Client: The target is a pyridoxamine 5'-phosphate oxidase N-terminal domain-containing protein from Gammaproteobacteria: MTEQNNQVPKTDDGADLVAEVRDFIATRKLLNLASLAEDGQPHASTAPFLAADGNFYLYVSDLSEHAANLKTNSKASVIFNADEADTKQAFARLRVTFNVAASMIERGGEAFQNRIEQLREKFGPVMDHLKDLEDFNLFELKPSAGRYVKGFGRAYALEGLEKQVALHLKDGHKEKKSDAA

My starting design is a 70-residue minibinder: SDAERAAAARALRIVQPDSPLSLEEMLIEFESLTGEDYDEFIMSLDLGDDPDKQEALRILIKYYRKIKNQ

What does the site look like?

Consultant: Binder helix 3 spans a polar patch, including target His43, Ser61, Ser64 and His66, and a hydrophobic patch formed by target Pro48, Phe123, Met127 and Leu130. Binder helix 4 meets target Leu63, His129, Leu133 and Asp135. All structures and binding effects here are computed, with no experimental measurements behind them.

Client: Binder Ile61, in helix 4, rests against target Leu133. What does I61W do?

Consultant: It is predicted to impair binding severely. No reliable bound arrangement emerges, so I can only infer that tryptophan is too bulky here.

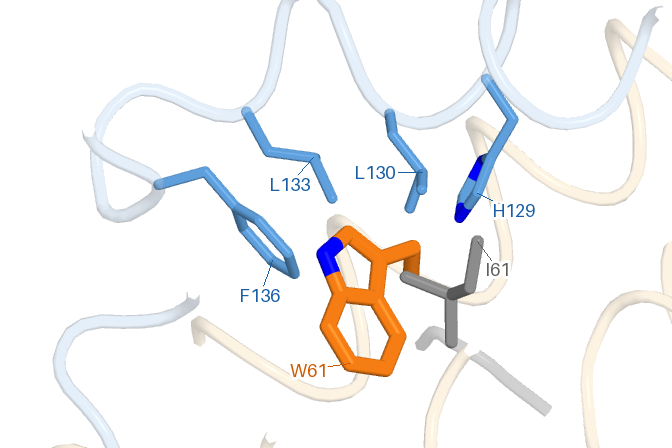
I61W near target His129, Leu130, Leu133 and Phe136, with the old side chain gray, the new one orange and target residues blue. Dashes in these pictures mark polar contacts in a single prediction; the text counts only contacts that most of the models share.

Client: In helix 3, binder Ile42 touches target Leu130. What about I42V?

Consultant: Predicted binding is about the same, so isoleucine stays. Valine still reaches Leu130, which suggests that a slightly smaller hydrophobic side chain suffices.

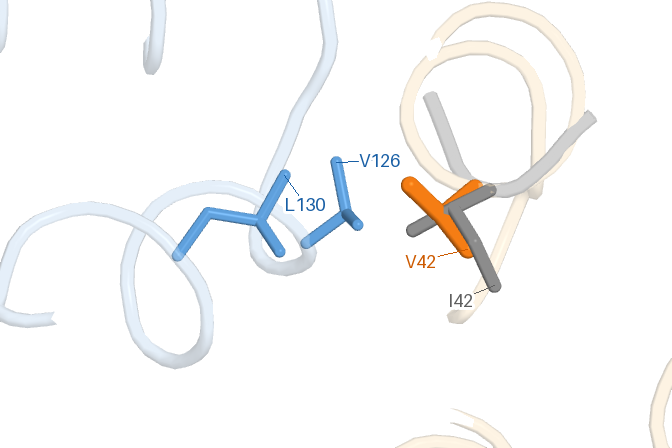
I42V beside target Val126 and Leu130.

Client: Binder Arg58, in helix 4, has no consistent target contact. How does R58K fare?

Consultant: This replacement is predicted to improve binding, and the variant becomes the working design. Lysine keeps the positive charge and lies against target His129, perhaps because its smaller end group fits more easily beside the ring.

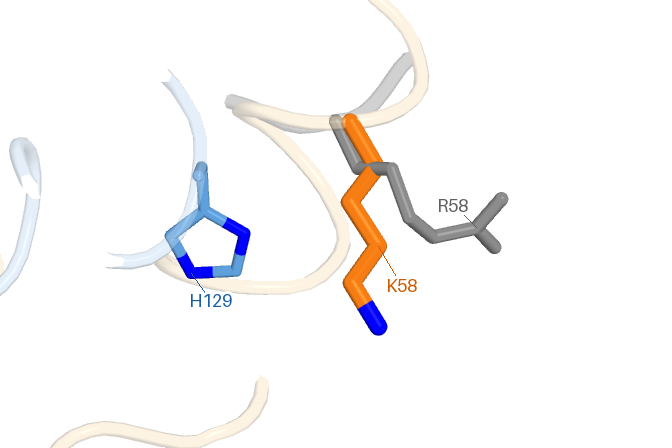
R58K beside target His129.

Client: Binder Gly35, in helix 3, grazes target Ser61, Leu63 and Ser64, while binder Tyr64, in helix 4, leans on that same leucine. What if G35K and Y64L come together?

Consultant: The pair is predicted to impair binding greatly, and the binder cannot be placed with confidence. Lysine may crowd the target loop, or leucine may cover it less well than tyrosine, but their effects cannot be separated.

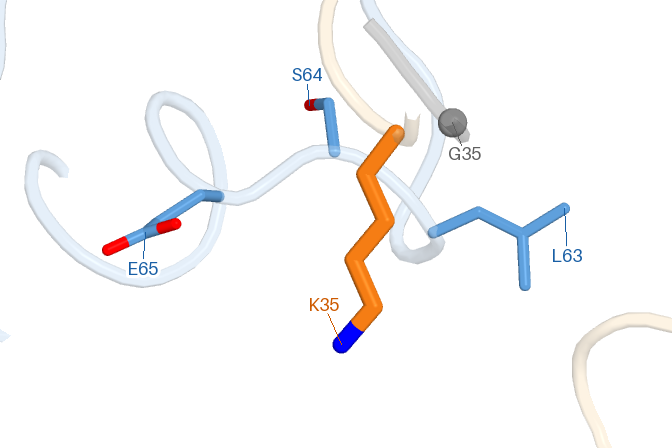
G35K near target Leu63, Ser64 and Glu65.

Client: Binder Gln54, in helix 4, only brushes target His129. What happens with Q54H?

Consultant: Binding is predicted to improve, so Q54H joins R58K in the working design. The new histidine sits against target Pro125 and His129 and hydrogen-bonds to the latter. Its ring probably suits this spot by offering both a flat surface and a polar partner.

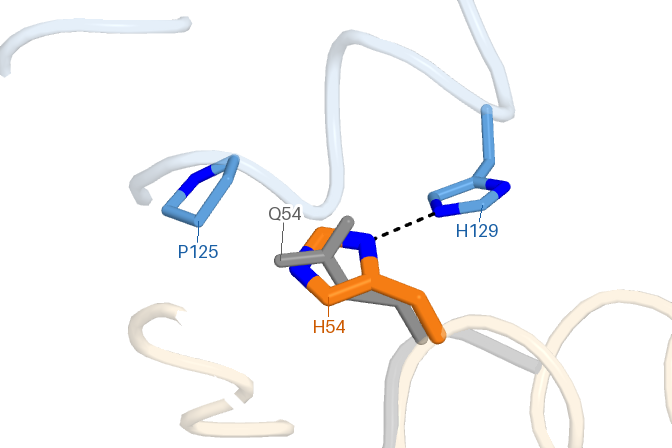
Q54H with target Pro125 and His129.

Client: Binder Met43, in helix 3, nestles among target Pro48, Phe123, Met127 and Leu130. Suppose M43H accompanies I42V, at the neighboring Leu130 contact?

Consultant: That variant is predicted to impair binding sharply. Valine keeps its contact, while the new histidine loses target Met127 and retains the others. Since I42V alone is roughly neutral, M43H is the likelier cause: a rigid, polar ring seems a poor substitute for flexible methionine in a hydrophobic pocket.

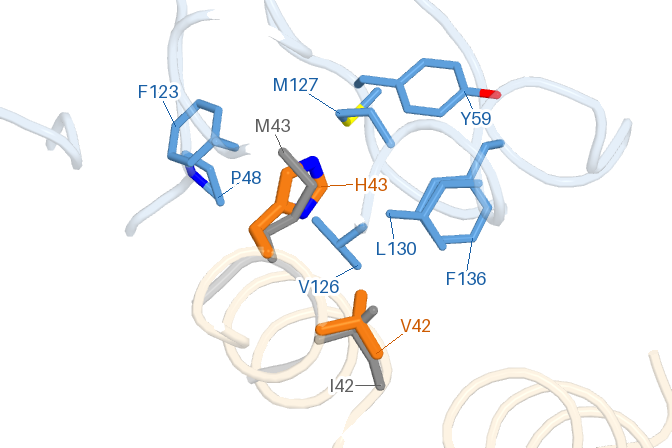
M43H and I42V among target Pro48, Phe123, Met127 and Leu130.

Client: Binder Gly35 skims the target loop around Leu63, and binder Asn69, in the tail, just reaches that leucine. What about G35S with N69F?

Consultant: Together they are predicted to impair binding. The serine hydrogen-bonds to target Ser61 and the Ser64 backbone, and touches Leu63 and Ser64. The phenylalanine also meets target Leu63, while binder Tyr64 loses it. That loss may outweigh the additions, though the contacts do not settle which replacement is responsible.

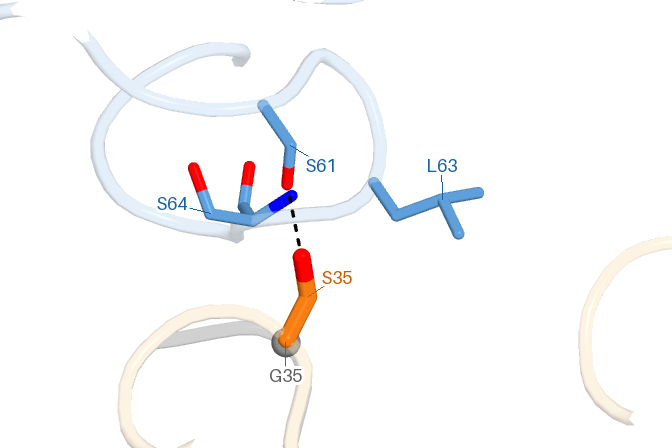
G35S with target Ser61, Leu63 and Ser64.

Client: Binder Glu40, in helix 3, touches target Leu30 and hydrogen-bonds to target Thr46. How does E40Y compare?

Consultant: It is predicted to impair binding by a wide margin. Tyrosine keeps target Leu30 and adds Pro48, but the hydrogen bond disappears and binder Met43 loses target Met127. The large ring may disturb the adjacent pocket as well as removing a polar anchor.

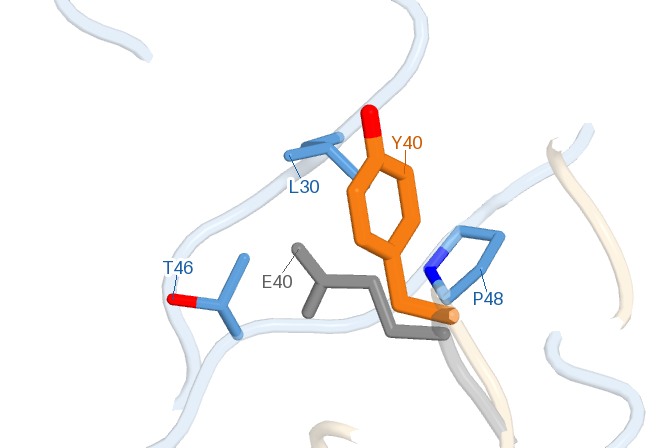
E40Y near target Leu30, Thr46 and Pro48.

Client: What about I42Q, where the binder's isoleucine meets target Leu130?

Consultant: Predicted binding is badly impaired, with no dependable model of the complex. Given that valine is tolerated, this position probably needs a nonpolar side chain, and glutamine's amide would be costly to bury.

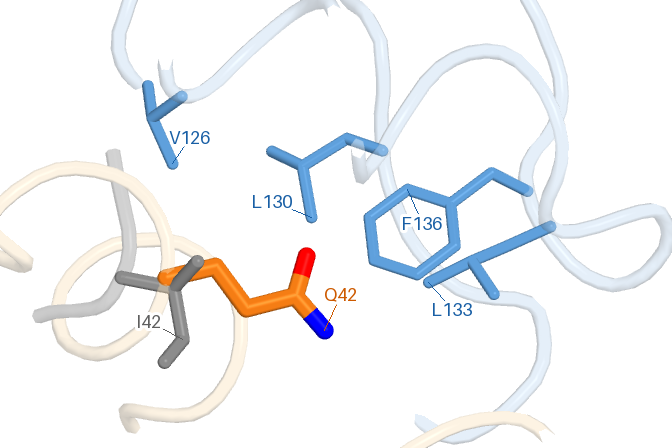
I42Q near target Val126, Leu130, Leu133 and Phe136.

Client: Binder Leu45, in a loop, lightly touches target Phe123 and Val126. What does L45F do?

Consultant: The replacement is predicted to impair binding heavily. Phenylalanine only grazes target Val126, and binder Met43 again loses target Met127. Extra bulk here may unsettle the methionine's fit.

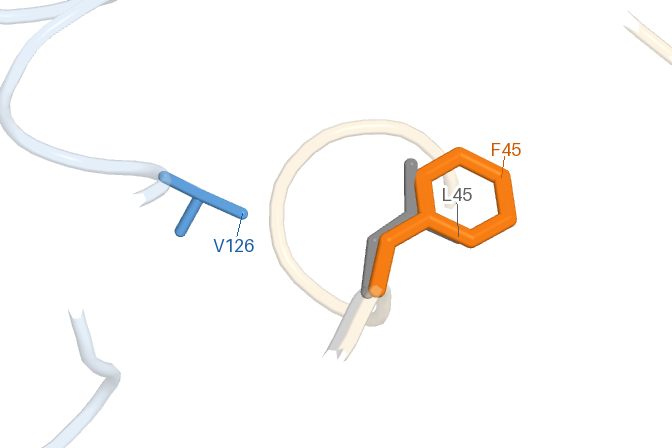
L45F beside target Val126.

Client: Binder Asp39, in helix 3, contacts target Ser61 and Phe136, hydrogen-bonding to the serine's side chain and backbone. Binder Leu57, in helix 4, lies against target Val126 and His129. What about D39V with L57V?

Consultant: This pair is predicted to improve binding, and both enter the working design. Binder Val39 gives up the hydrogen bonds but still touches both partners, while binder Val57 keeps only His129. The backbones of binder Gly35 and Glu36 gain hydrogen bonds to target Ser64. Binder Ile61 gains target His129, and binder Leu47 loses target Pro125. Valine may be easier to bury beside Phe136 than a charge, and the binder may settle differently, but neither replacement can take sole credit.

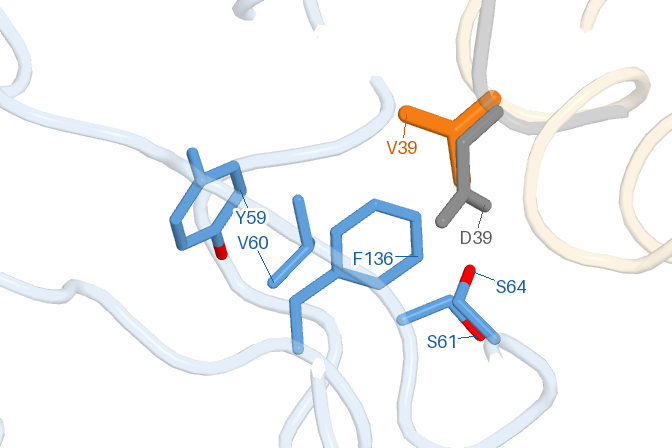
D39V among target Tyr59, Ser61, Ser64 and Phe136.

Client: Binder Tyr38, in helix 3, has only glancing contact with target Ser61, Leu63 and Phe136, and binder Val57 rests on target His129. How do Y38W and V57A fare together?

Consultant: Predicted binding hardly moves, so neither is kept. Tryptophan engages those residues more fully and binder Arg65 gains target Leu133, but alanine scarcely reaches His129. The backbone hydrogen bonds to target Ser64 vanish, and binder Val39 loses target Ser61. Gains and losses plausibly cancel.

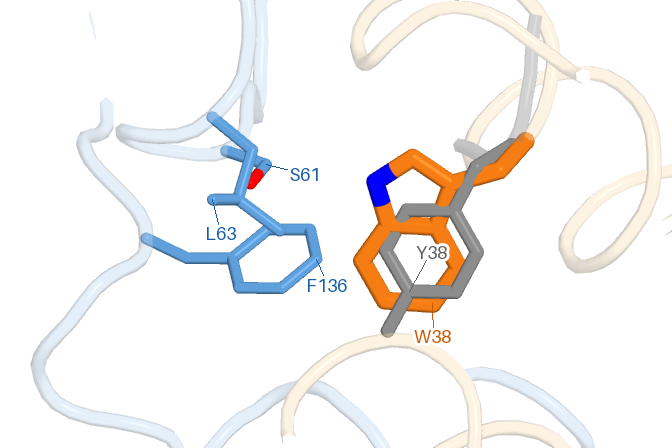
Y38W with target Ser61, Leu63 and Phe136.

Client: Binder Ser32, in helix 2, makes no lasting target contact. What about S32N?

Consultant: It leaves predicted binding essentially unchanged, and serine stays. Asparagine finds no steady partner either, presumably because the position lies outside the interface.

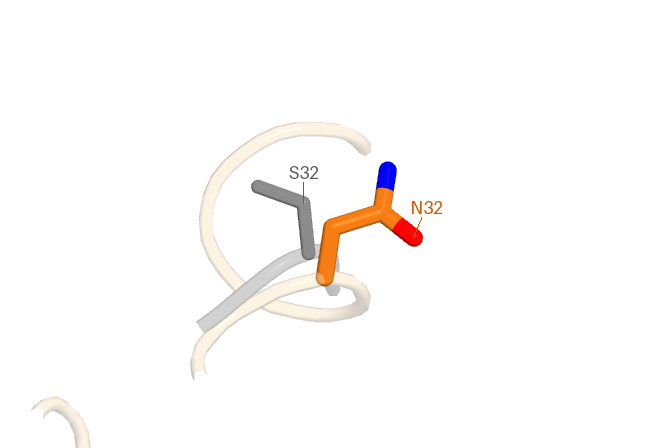
S32N, with no target residue close enough to be drawn.

Client: Binder Ile61 now sits against target His129 and Leu130. What does I61W do in this setting?

Consultant: Here too it is predicted to impair binding severely. Tryptophan contacts target Leu133 and Phe136 instead, and binder Val39 loses target Ser61. Both results suggest that the ring is too large to fit without shifting the binder.

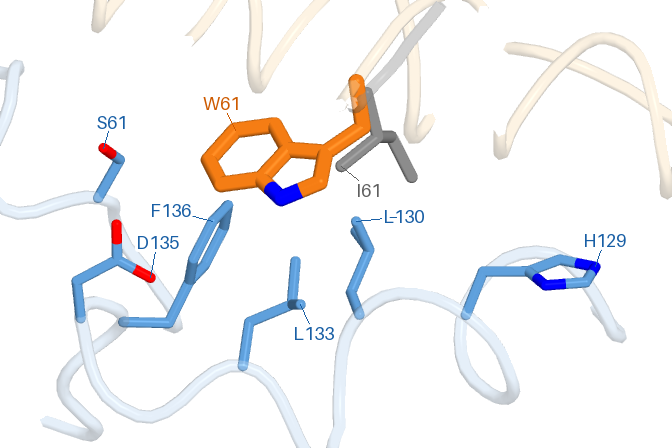
I61W among target Ser61, His129, Leu130, Leu133 and Phe136.

Client: Binder Glu36, in helix 3, lies against target His43, Ser64 and His66. It hydrogen-bonds to target His43, to the Glu65 and His66 backbones and, through its own backbone, to Ser64. What if E36D is paired with S32N, away from the interface?

Consultant: No clear change in binding is predicted, and the working design stands. Aspartate loses target Ser64 and the packing against His43, but keeps the other hydrogen bonds and adds one to the His66 side chain. Either acidic residue appears to suit this polar patch.

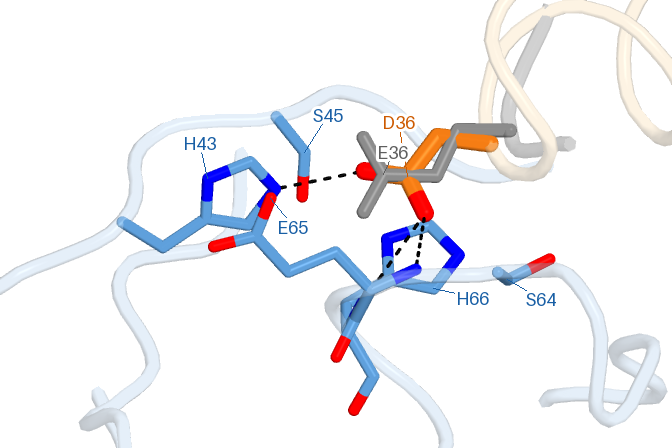
E36D with target His43, Ser64, Glu65 and His66.

Client: Which design ranks highest overall?

Consultant: The one carrying D39V, Q54H, L57V and R58K. It is predicted to improve binding greatly over the start, with a confidently modelled interface: SDAERAAAARALRIVQPDSPLSLEEMLIEFESLTGEDYVEFIMSLDLGDDPDKHEAVKILIKYYRKIKNQ

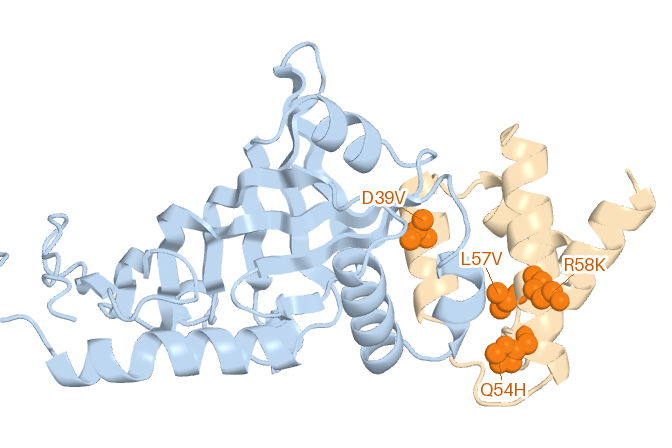
The final complex, with the target pale blue, the binder pale orange and side chains that differ from the start as orange spheres.

Client: What does this target want from a binder?

Consultant: The predictions favor a hydrophobic center of modestly sized side chains: binder Met43 in the pocket around target Met127, isoleucine or valine at binder position 42, and binder Ile61 near target Leu130. Alongside it, they favor an acidic residue at binder position 36 for the target's His43 and His66 patch, and binder Glu40 for target Thr46.

At the edges, they favor binder His54 and Lys58 around target His129, with binder Tyr64 retained on target Leu63. Binder Val39 and Val57 are supported as a pair.

They argue against bulky aromatics at binder positions 40, 45 and 61, and against polar replacements at 42 and probably 43. Glycine is the cautious choice at 35, although its alternatives appear only in paired replacements. An added contact seems most useful when it leaves the existing anchors undisturbed.